# A minibinder against a Caloramator CarD-family transcriptional regulator

Target sequence (possibly one domain of the protein): MFEIGDKVFVKNFGGGVITNIQEKNVNGIRKKYYEIKLVIDNICIYLPIDEKNKIRGVIERSKLEDCLKILKEFKGDLPNKCIDRYKLYKYTLEQTDPIEMAKLIKCMDVNFKRKKPSNFDKNNFEKILNTFCSEICLVLQRDFNETKKIILENLKS

Starting binder, 89 residues: MSEEEEIEVIIFVVDEDGDFEIVVIPTITYSELKKLLKRFSGKTVYFTINHNGKIMYYRRDKDKEIELDEETFERMIAELWERRERRRR

The predicted pose of the binder on its target:
Amino acid sequence: MFEIGDKVFVKNFGGGVITNIQEKNVNGIRKKYYEIKLVIDNICIYLPIDEKNKIRGVIERSKLEDCLKILKEFKGDLPNKCIDRYKLYKYTLEQTDPIEMAKLIKCMDVNFKRKKPSNFDKNNFEKILNTFCSEICLVLQRDFNETKKIILENLKS
Amino acid sequence: MSEEEEIEVIIFVVDEDGDFEIVVIPTITYSELKKLLKRFSGKTVYFTINHNGKIMYYRRDKDKEIELDEETFERMIAELWERRERRRR
């Protein structure tokens, strides 16, 4: 159960802050909803409070430190085939795990420096990076765009 | 209808395992909705658009949107709920 002011990660929508808890009548059904201001989008969403597996609190600071280490040091390869990369990107976004996002971000950054990426690869990099940063900016209590700059700097190191 | 008019949207985002997520977006412009839907590329999405009490029903799959009548939309949503219940057996 989350409270107003809690920093959360919402499946498929990314990081956000609970701004209210209120009852709403949607299609004749009256339920309680979290009102959540999303980081990535300029919108608020309402999520039913009973959808417990669609929302979690943002990661702890110690796990963020693990993510930052991965962005600096992780070594791994991207699949050569476009279809295999598609499956990897989709799986990573589905799992909503920042550690796996950090690993993939690092692998993509390294690969794109060696070889010009397709538009498909570029779009997925931005999607994964934005999703990751939408949570991390809440942990750091920093602006989203400032956080993206910090994360990109960690890739260089 | 203007791209900048505000609408209410209910979105059902379907995951790879066939489960789904429901959210209500009380106020969004049509242009903002188009941007949001691009984030769900690769997923099946069902959504309604409520513009001044007129409700339109859509299925989006692989960046293609198909308008549905209400009965078809409701049947597809009911199948999502039935699938969720079967997983609990």
């Amino acid at each position: 159960m989350f409270e107003i002011g809690d920093k959360v990660f919402v499946k498929n929508f990314g990081g956000g802050v609970i701004t209210n808890i209120q009852e709403k009548n949607v299609n004749g059904i009256r339920k309680k909803y979290y009102e959540i201001k999303l980081v990535i989008d300029n919108i608020c969403i309402y999520l039913p409070i009973d959808e417990k597996n669609k929302i979690r609190g943002v990661i702890e600071r110690s796990k963020l430190e693990d993510c930052l280490k991965i962005l600096k040091e992780f070594k791994g390869d991207l699949p050569n085939k476009c279809i295999d990369r598609y499956k990897l990107y989709k799986y990573t976004l589905e799992q909503t795990d920042p550690i796996e996002m950090a690993k993939l971000i690092k692998c993509m950054d390294v690969n794109f420096k060696r070889k010009k990426p397709s538009n498909f690869d570029k779009n997925n990099f931005e999607k994964i990076l934005n999703t990751f940063c939408s949570e991390i900016c809440l942990v750091l209590q920093r602006d989203f765009n400032e956080t993206k700059k910090i994360i990109l700097e960690n890739l260089k190191s | 209808m203007s791209e900048e008019e505000e609408i209410e949207v209910i979105i059902f985002v379907v995951d790879e395992d066939g489960d789904f997520e429901i959210v209500v977006i009380p106020t969004i412009t049509y242009s903002e909705l188009k941007k949001l839907l691009k984030r769900f590329s690769g997923k099946t999405v069902y959504f309604t658009i409520n513009h001044n009490g007129k409700i339109m029903y859509y299925r989006r799959d692989k960046d293609k949107e198909i308008e549905l009548d209400e009965e078809t939309f409701e049947r597809m949503i009911a199948e999502l709920w039935e699938r969720r219940e079967r997983r609990r057996r």

In the starting model, the binder's second strand paired with the target's backbone at Tyr46. Nearby, the target presented a hydrophobic patch of Phe13, Ile43 and Ile45, bordered by its charged Lys11, Asp41, Lys54, Lys90 and Glu94. All structures and outcomes here, whether gains, losses or ties, were computed rather than measured.

## The charged border and the first helix

Step 1 combined p.Asp15His, p.Asp19Trp, p.Thr27Leu and p.Phe40Gly, and was predicted to be very harmful. The complex could no longer be modelled reliably. The two aspartates had formed salt bridges with target lysines, and binder Phe40 had rested against target Asn12 and Phe13. Losing either the charges or the ring could have mattered, and the starting binder remained the working design.

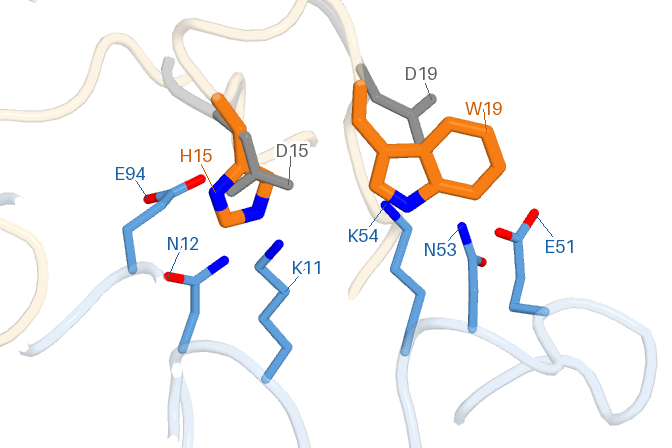
p.Asp15His and p.Asp19Trp, laid onto the earlier pose near target Lys11, Asn12 and Lys54, with old side chains gray, new ones orange and target residues blue. Each close-up shows one of several predicted models, with close polar atoms joined by dashes; the text goes by what most predictions agree on, which may be fewer bonds.

Step 2, p.Arg39Ser, was predicted to do great harm and was dropped. In the binder's first helix, Arg39 had lain against target Phe13 and Ile40, hydrogen-bonded to the Phe13 backbone and formed a salt bridge with Asp41. Serine, short and uncharged, kept only a backbone hydrogen bond to target Lys127.

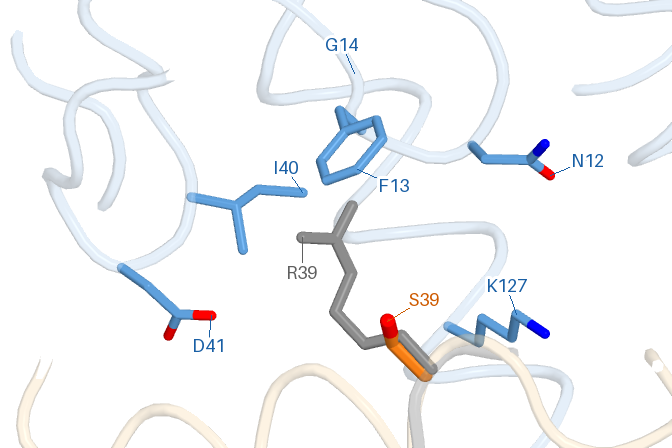
p.Arg39Ser beside target Phe13, Ile40, Asp41 and Lys127.

At step 3, p.Arg39Tyr was predicted to be severely harmful, and no dependable binding mode emerged. Since neither a small nor a large neutral residue served, the position probably needed arginine's combination of reach, flexibility and positive charge. Arg39 stayed.

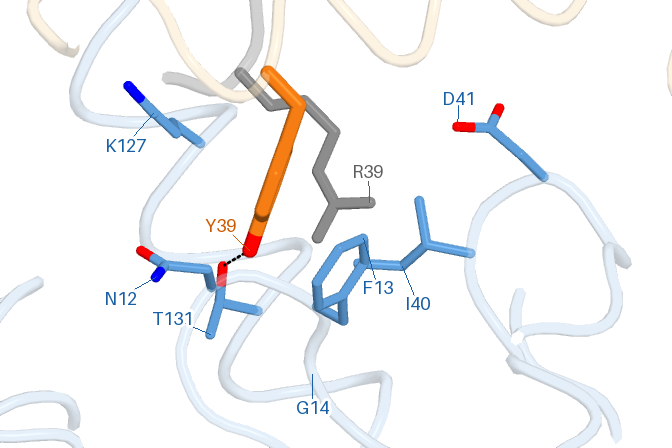
p.Arg39Tyr with target Phe13, Ile40 and Asp41.

## The first strand and its loop

Step 4 introduced p.Phe12Tyr, which was predicted to be helpful and entered the working design. Binder Phe12 had made no consistent contact with the target, whereas tyrosine hydrogen-bonded to target Asn27. The added hydroxyl apparently supplied a polar link while preserving the ring.

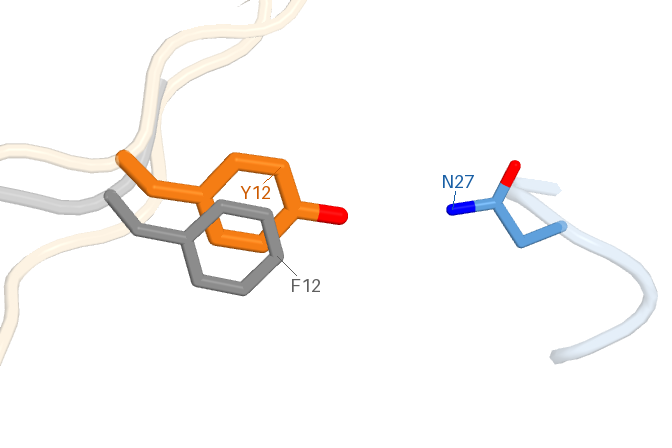
p.Phe12Tyr next to target Asn27.

The prediction for step 5, p.Glu16Asp, was that it was harmless, with no clear gain. The shorter acid kept the salt bridge to target Lys90, though it sat near the like charge of Glu94. The working design retained Glu16.

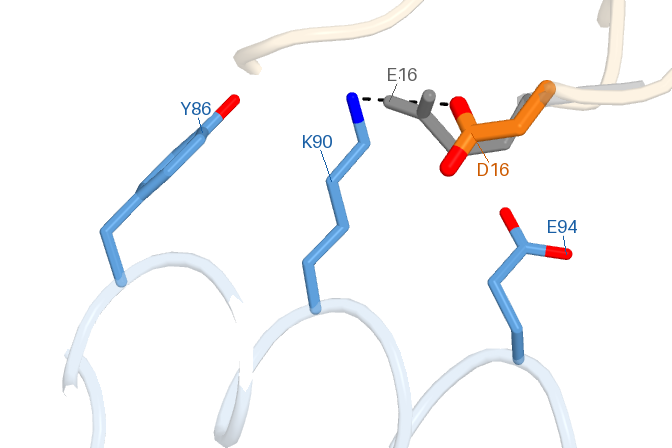
p.Glu16Asp near target Lys90 and Glu94.

## The paired strand and the hydrophobic patch

Step 6 brought together p.Ile10Val, p.Val23Leu, p.Leu36Ile and p.Arg84Lys, a set predicted to be strongly harmful. Binder Val10 settled against target Val26, but Leu23 lost target Ile45 and Lys84 lacked arginine's salt bridge to Glu51. Binder Asp15 also lost its bridges to target Lys11 and Lys54. These conservative changes may together have shifted the fit, and none was kept.

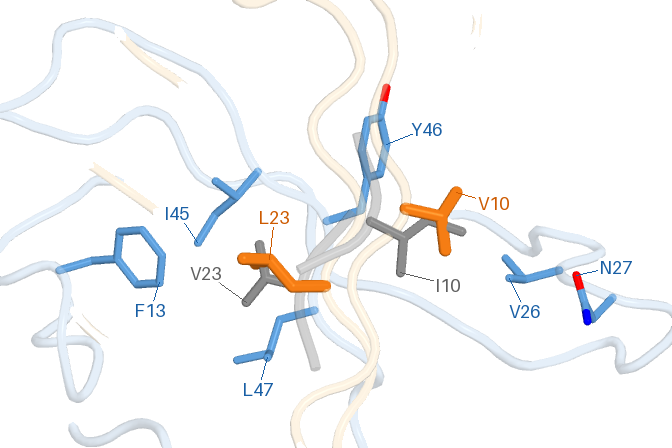
p.Val23Leu and p.Ile10Val among target Phe13, Val26 and Ile45.

In step 7, p.Glu21Gly, p.Val23Ile, p.Val24Tyr and p.Ile25Leu were jointly predicted to be harmful, and were set aside. Binder Ile23 newly reached target Leu47, and Tyr24 reached Lys24 and Tyr33. However, glycine gave up the contacts of binder Glu21 with target Lys11, Asn12 and Phe13, while Leu25 lost target Ile43 and Tyr12 lost Asn27. The losses seem to have outweighed the additions.

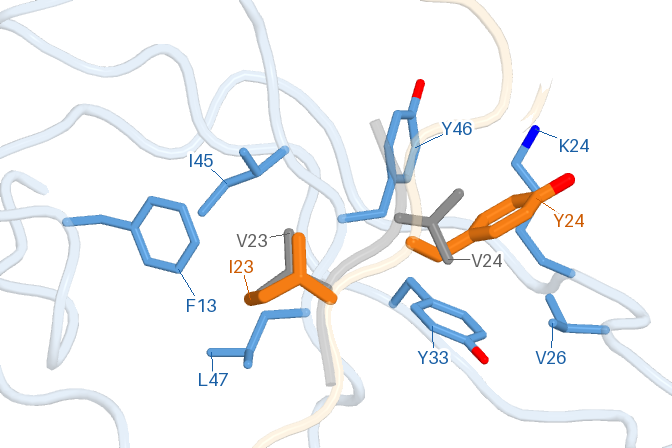
p.Val24Tyr and p.Val23Ile with target Lys24, Tyr33, Tyr46 and Leu47.

Step 8 tested p.Ile25Phe alone, and the predicted harm was large. Binder Ile25 had nestled against target Ile43 and Ile45, and its replacement left the binder's placement uncertain. A rigid ring may not fit where a compact, strand-favoring side chain did, so isoleucine remained.

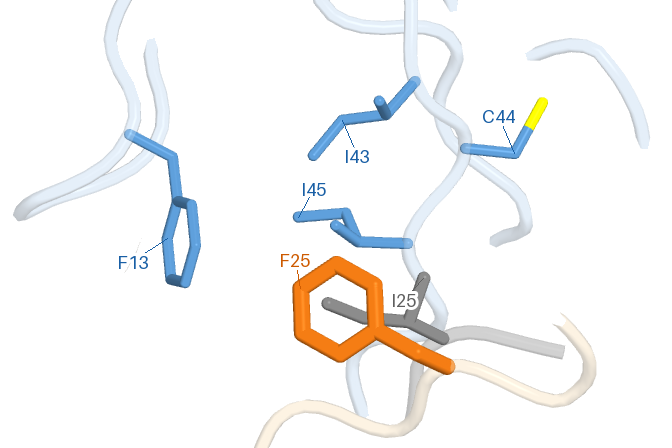
p.Ile25Phe beside target Ile43 and Ile45.

Step 9 comprised p.Ile22Met, p.Ile25Leu, p.Leu36Phe and p.Arg39His; it was predicted to be highly harmful and was not adopted. Binder Met22 still met target Pro48, and Phe36 extended to Leu38 and Ile43, but Leu25 again missed Ile43. Binder His39 made a hydrogen bond to target Asp41 in place of the salt bridge and lost Phe13. This fitted the earlier results at position 39, though the four effects could not be separated.

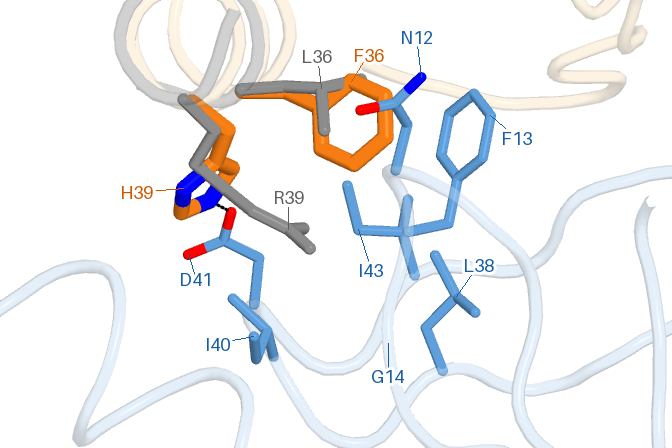
p.Arg39His and p.Leu36Phe around target Phe13, Leu38, Asp41 and Ile43.

For step 10, p.Leu36Val, the prediction was severe harm, so leucine was retained. Valine still touched target Phe13, but binder Glu21 drew away from target Lys11 and Phe13, and binder Phe20 lost its backbone hydrogen bond to Lys54. The shorter, beta-branched residue, less suited to a helix, may have altered how the neighboring strand was seated.

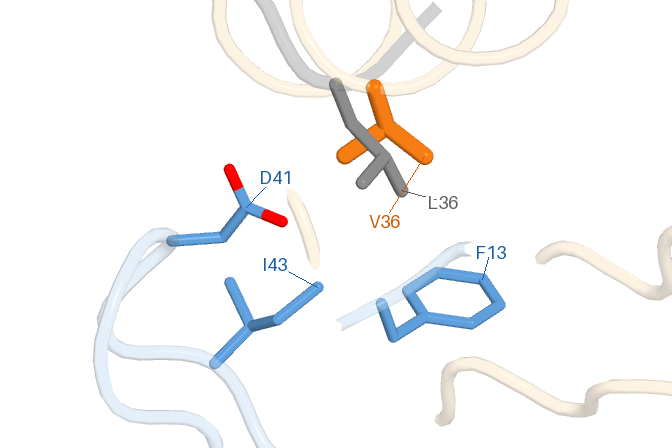
p.Leu36Val with target Phe13, Asp41 and Ile43.

## The acidic residues and the surroundings of target Phe13

Step 11 made p.Asp15Asn, p.Glu16Tyr, p.Glu32Asp and p.Ser41Ala, which were predicted to be harmful as a group and were discarded. Binder Asn15 kept the hydrogen bond to target Asn12, but neutralizing positions 15 and 16 removed their salt bridges to target Lys11, Lys54 and Lys90. That plausibly cost more than easing the repulsion from Glu94 returned. Binder positions 32 and 41 had only grazed the target.

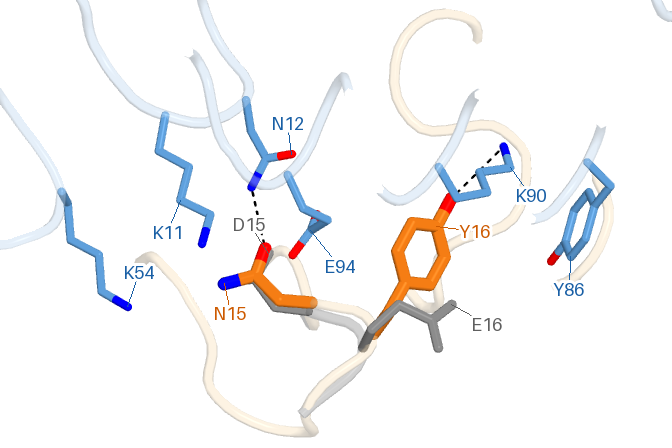
p.Asp15Asn and p.Glu16Tyr among target Lys11, Lys54, Lys90 and Glu94.

Step 12, with p.Asp15Glu, p.Val23Met, p.Leu36Val and p.Phe40Leu, was predicted to be very harmful. Binder Glu15 bridged to target Lys11 but not Lys54, Met23 lost target Ile45, and Leu40 lost Phe13. Because p.Leu36Val had been so costly alone, the result said little about its companions. The working design was unchanged.

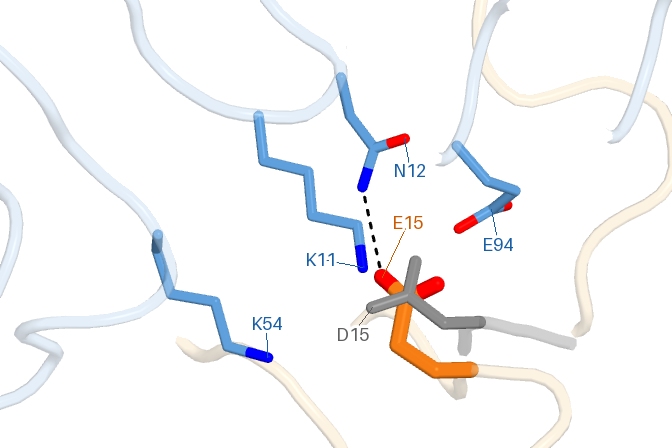
p.Asp15Glu near target Lys11, Asn12, Lys54 and Glu94.

At step 13, p.Val13Leu, p.Glu16Gln, p.Asp19Leu and p.Val23Phe were together predicted to be deeply harmful and were not carried forward. No trustworthy arrangement of the complex was found. The set removed the acids facing target Lys90 and Lys54 and added bulk beside target Phe13 and Ile45, either of which might have been responsible.

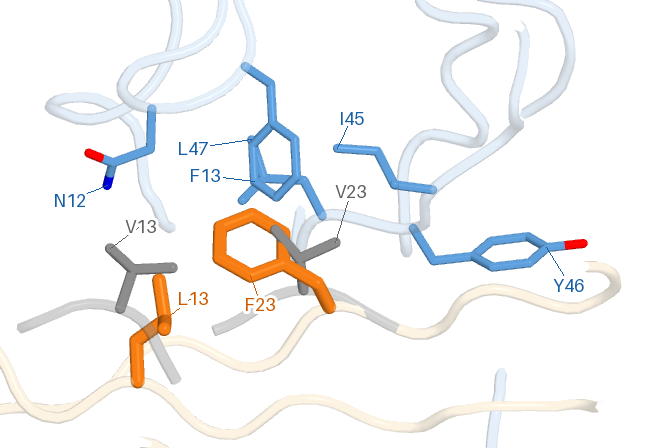
p.Val23Phe and p.Val13Leu with target Asn12, Phe13 and Ile45.

Step 14 joined p.Ile10Gln, p.Val13Ile, p.Glu16Asp and p.Phe40Leu. The combination was predicted to be helpful and became the working design. Binder Gln10 hydrogen-bonded to target Asn27, where isoleucine had merely brushed Val26, and Asp16 kept the bridge to Lys90. Binder Ile13 reached target Phe13 as Leu40 withdrew from it, perhaps compensating. Binder Ile25 lost target Ile45, and Arg39 lost its hydrogen bond to the Phe13 backbone. No single substitution could be credited, though p.Glu16Asp alone had been neutral.

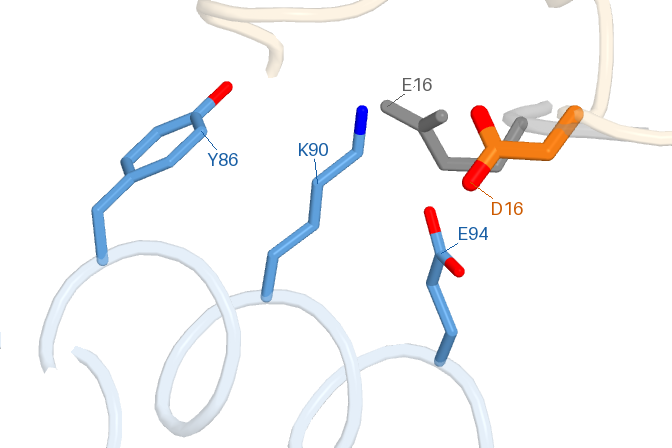
p.Glu16Asp beside target Tyr86, Lys90 and Glu94.

## The strand beside target Pro48

In step 15, p.Ile22Pro was predicted to be helpful and was kept. Isoleucine had only skimmed target Tyr46, Leu47 and Pro48, whereas proline sat against Pro48 and Glu51. Proline often disrupts strands, but here its compact ring may have improved the fit and stiffened the backbone. Elsewhere, binder Arg39 gained further contact with target Lys127, and Asp15 lost its bridge to Lys54.

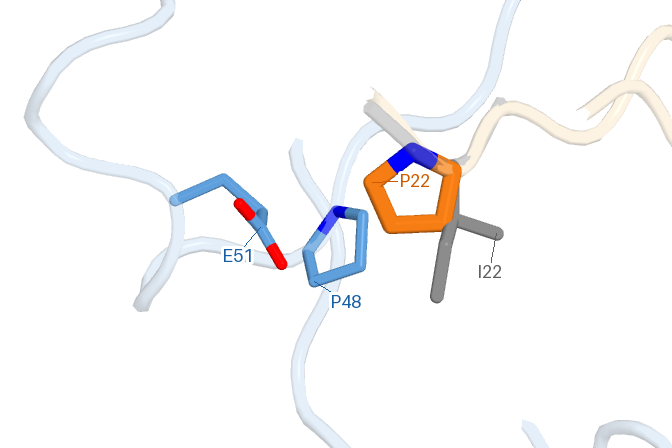
p.Ile22Pro next to target Pro48 and Glu51.

## The interface as a whole

The best design carried p.Ile10Gln, p.Phe12Tyr, p.Val13Ile, p.Glu16Asp, p.Ile22Pro and p.Phe40Leu. It was predicted to be far better than the start, with a confidently modelled interface.

Final sequence: MSEEEEIEVQIYIVDDDGDFEPVVIPTITYSELKKLLKRLSGKTVYFTINHNGKIMYYRRDKDKEIELDEETFERMIAELWERRERRRR

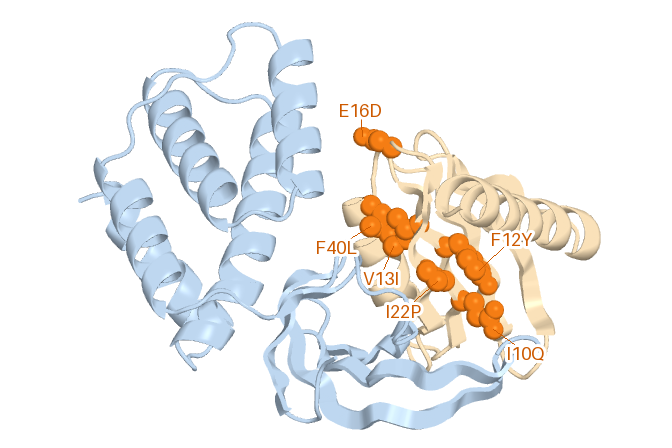
The final complex, with the target pale blue, the binder pale orange and side chains differing from the start as orange spheres.

The predictions favored a binder strand paired with target Tyr46 through the backbone of Val24, with compact hydrophobic residues at binder positions 23 and 25 facing target Phe13, Ile45 and Ile43. They also favored proline at 22 against target Pro48, leucine at 36 against Phe13, and arginine at 39 reaching Asp41.

Around this core, the preferred designs kept acids at binder positions 15, 16, 19 and 21, facing target Lys11, Lys90 and Lys54, although the evidence for needing them came from combined substitutions. A hydrogen-bonding side chain near target Asn27 also appeared useful: Tyr12 filled that role at first, and Gln10 did in the final model.

The clearest things to avoid, by these predictions, were replacing binder Arg39, shortening Leu36 to valine and putting phenylalanine at 25. Extra hydrophobic contact did not rescue designs that gave up established polar interactions.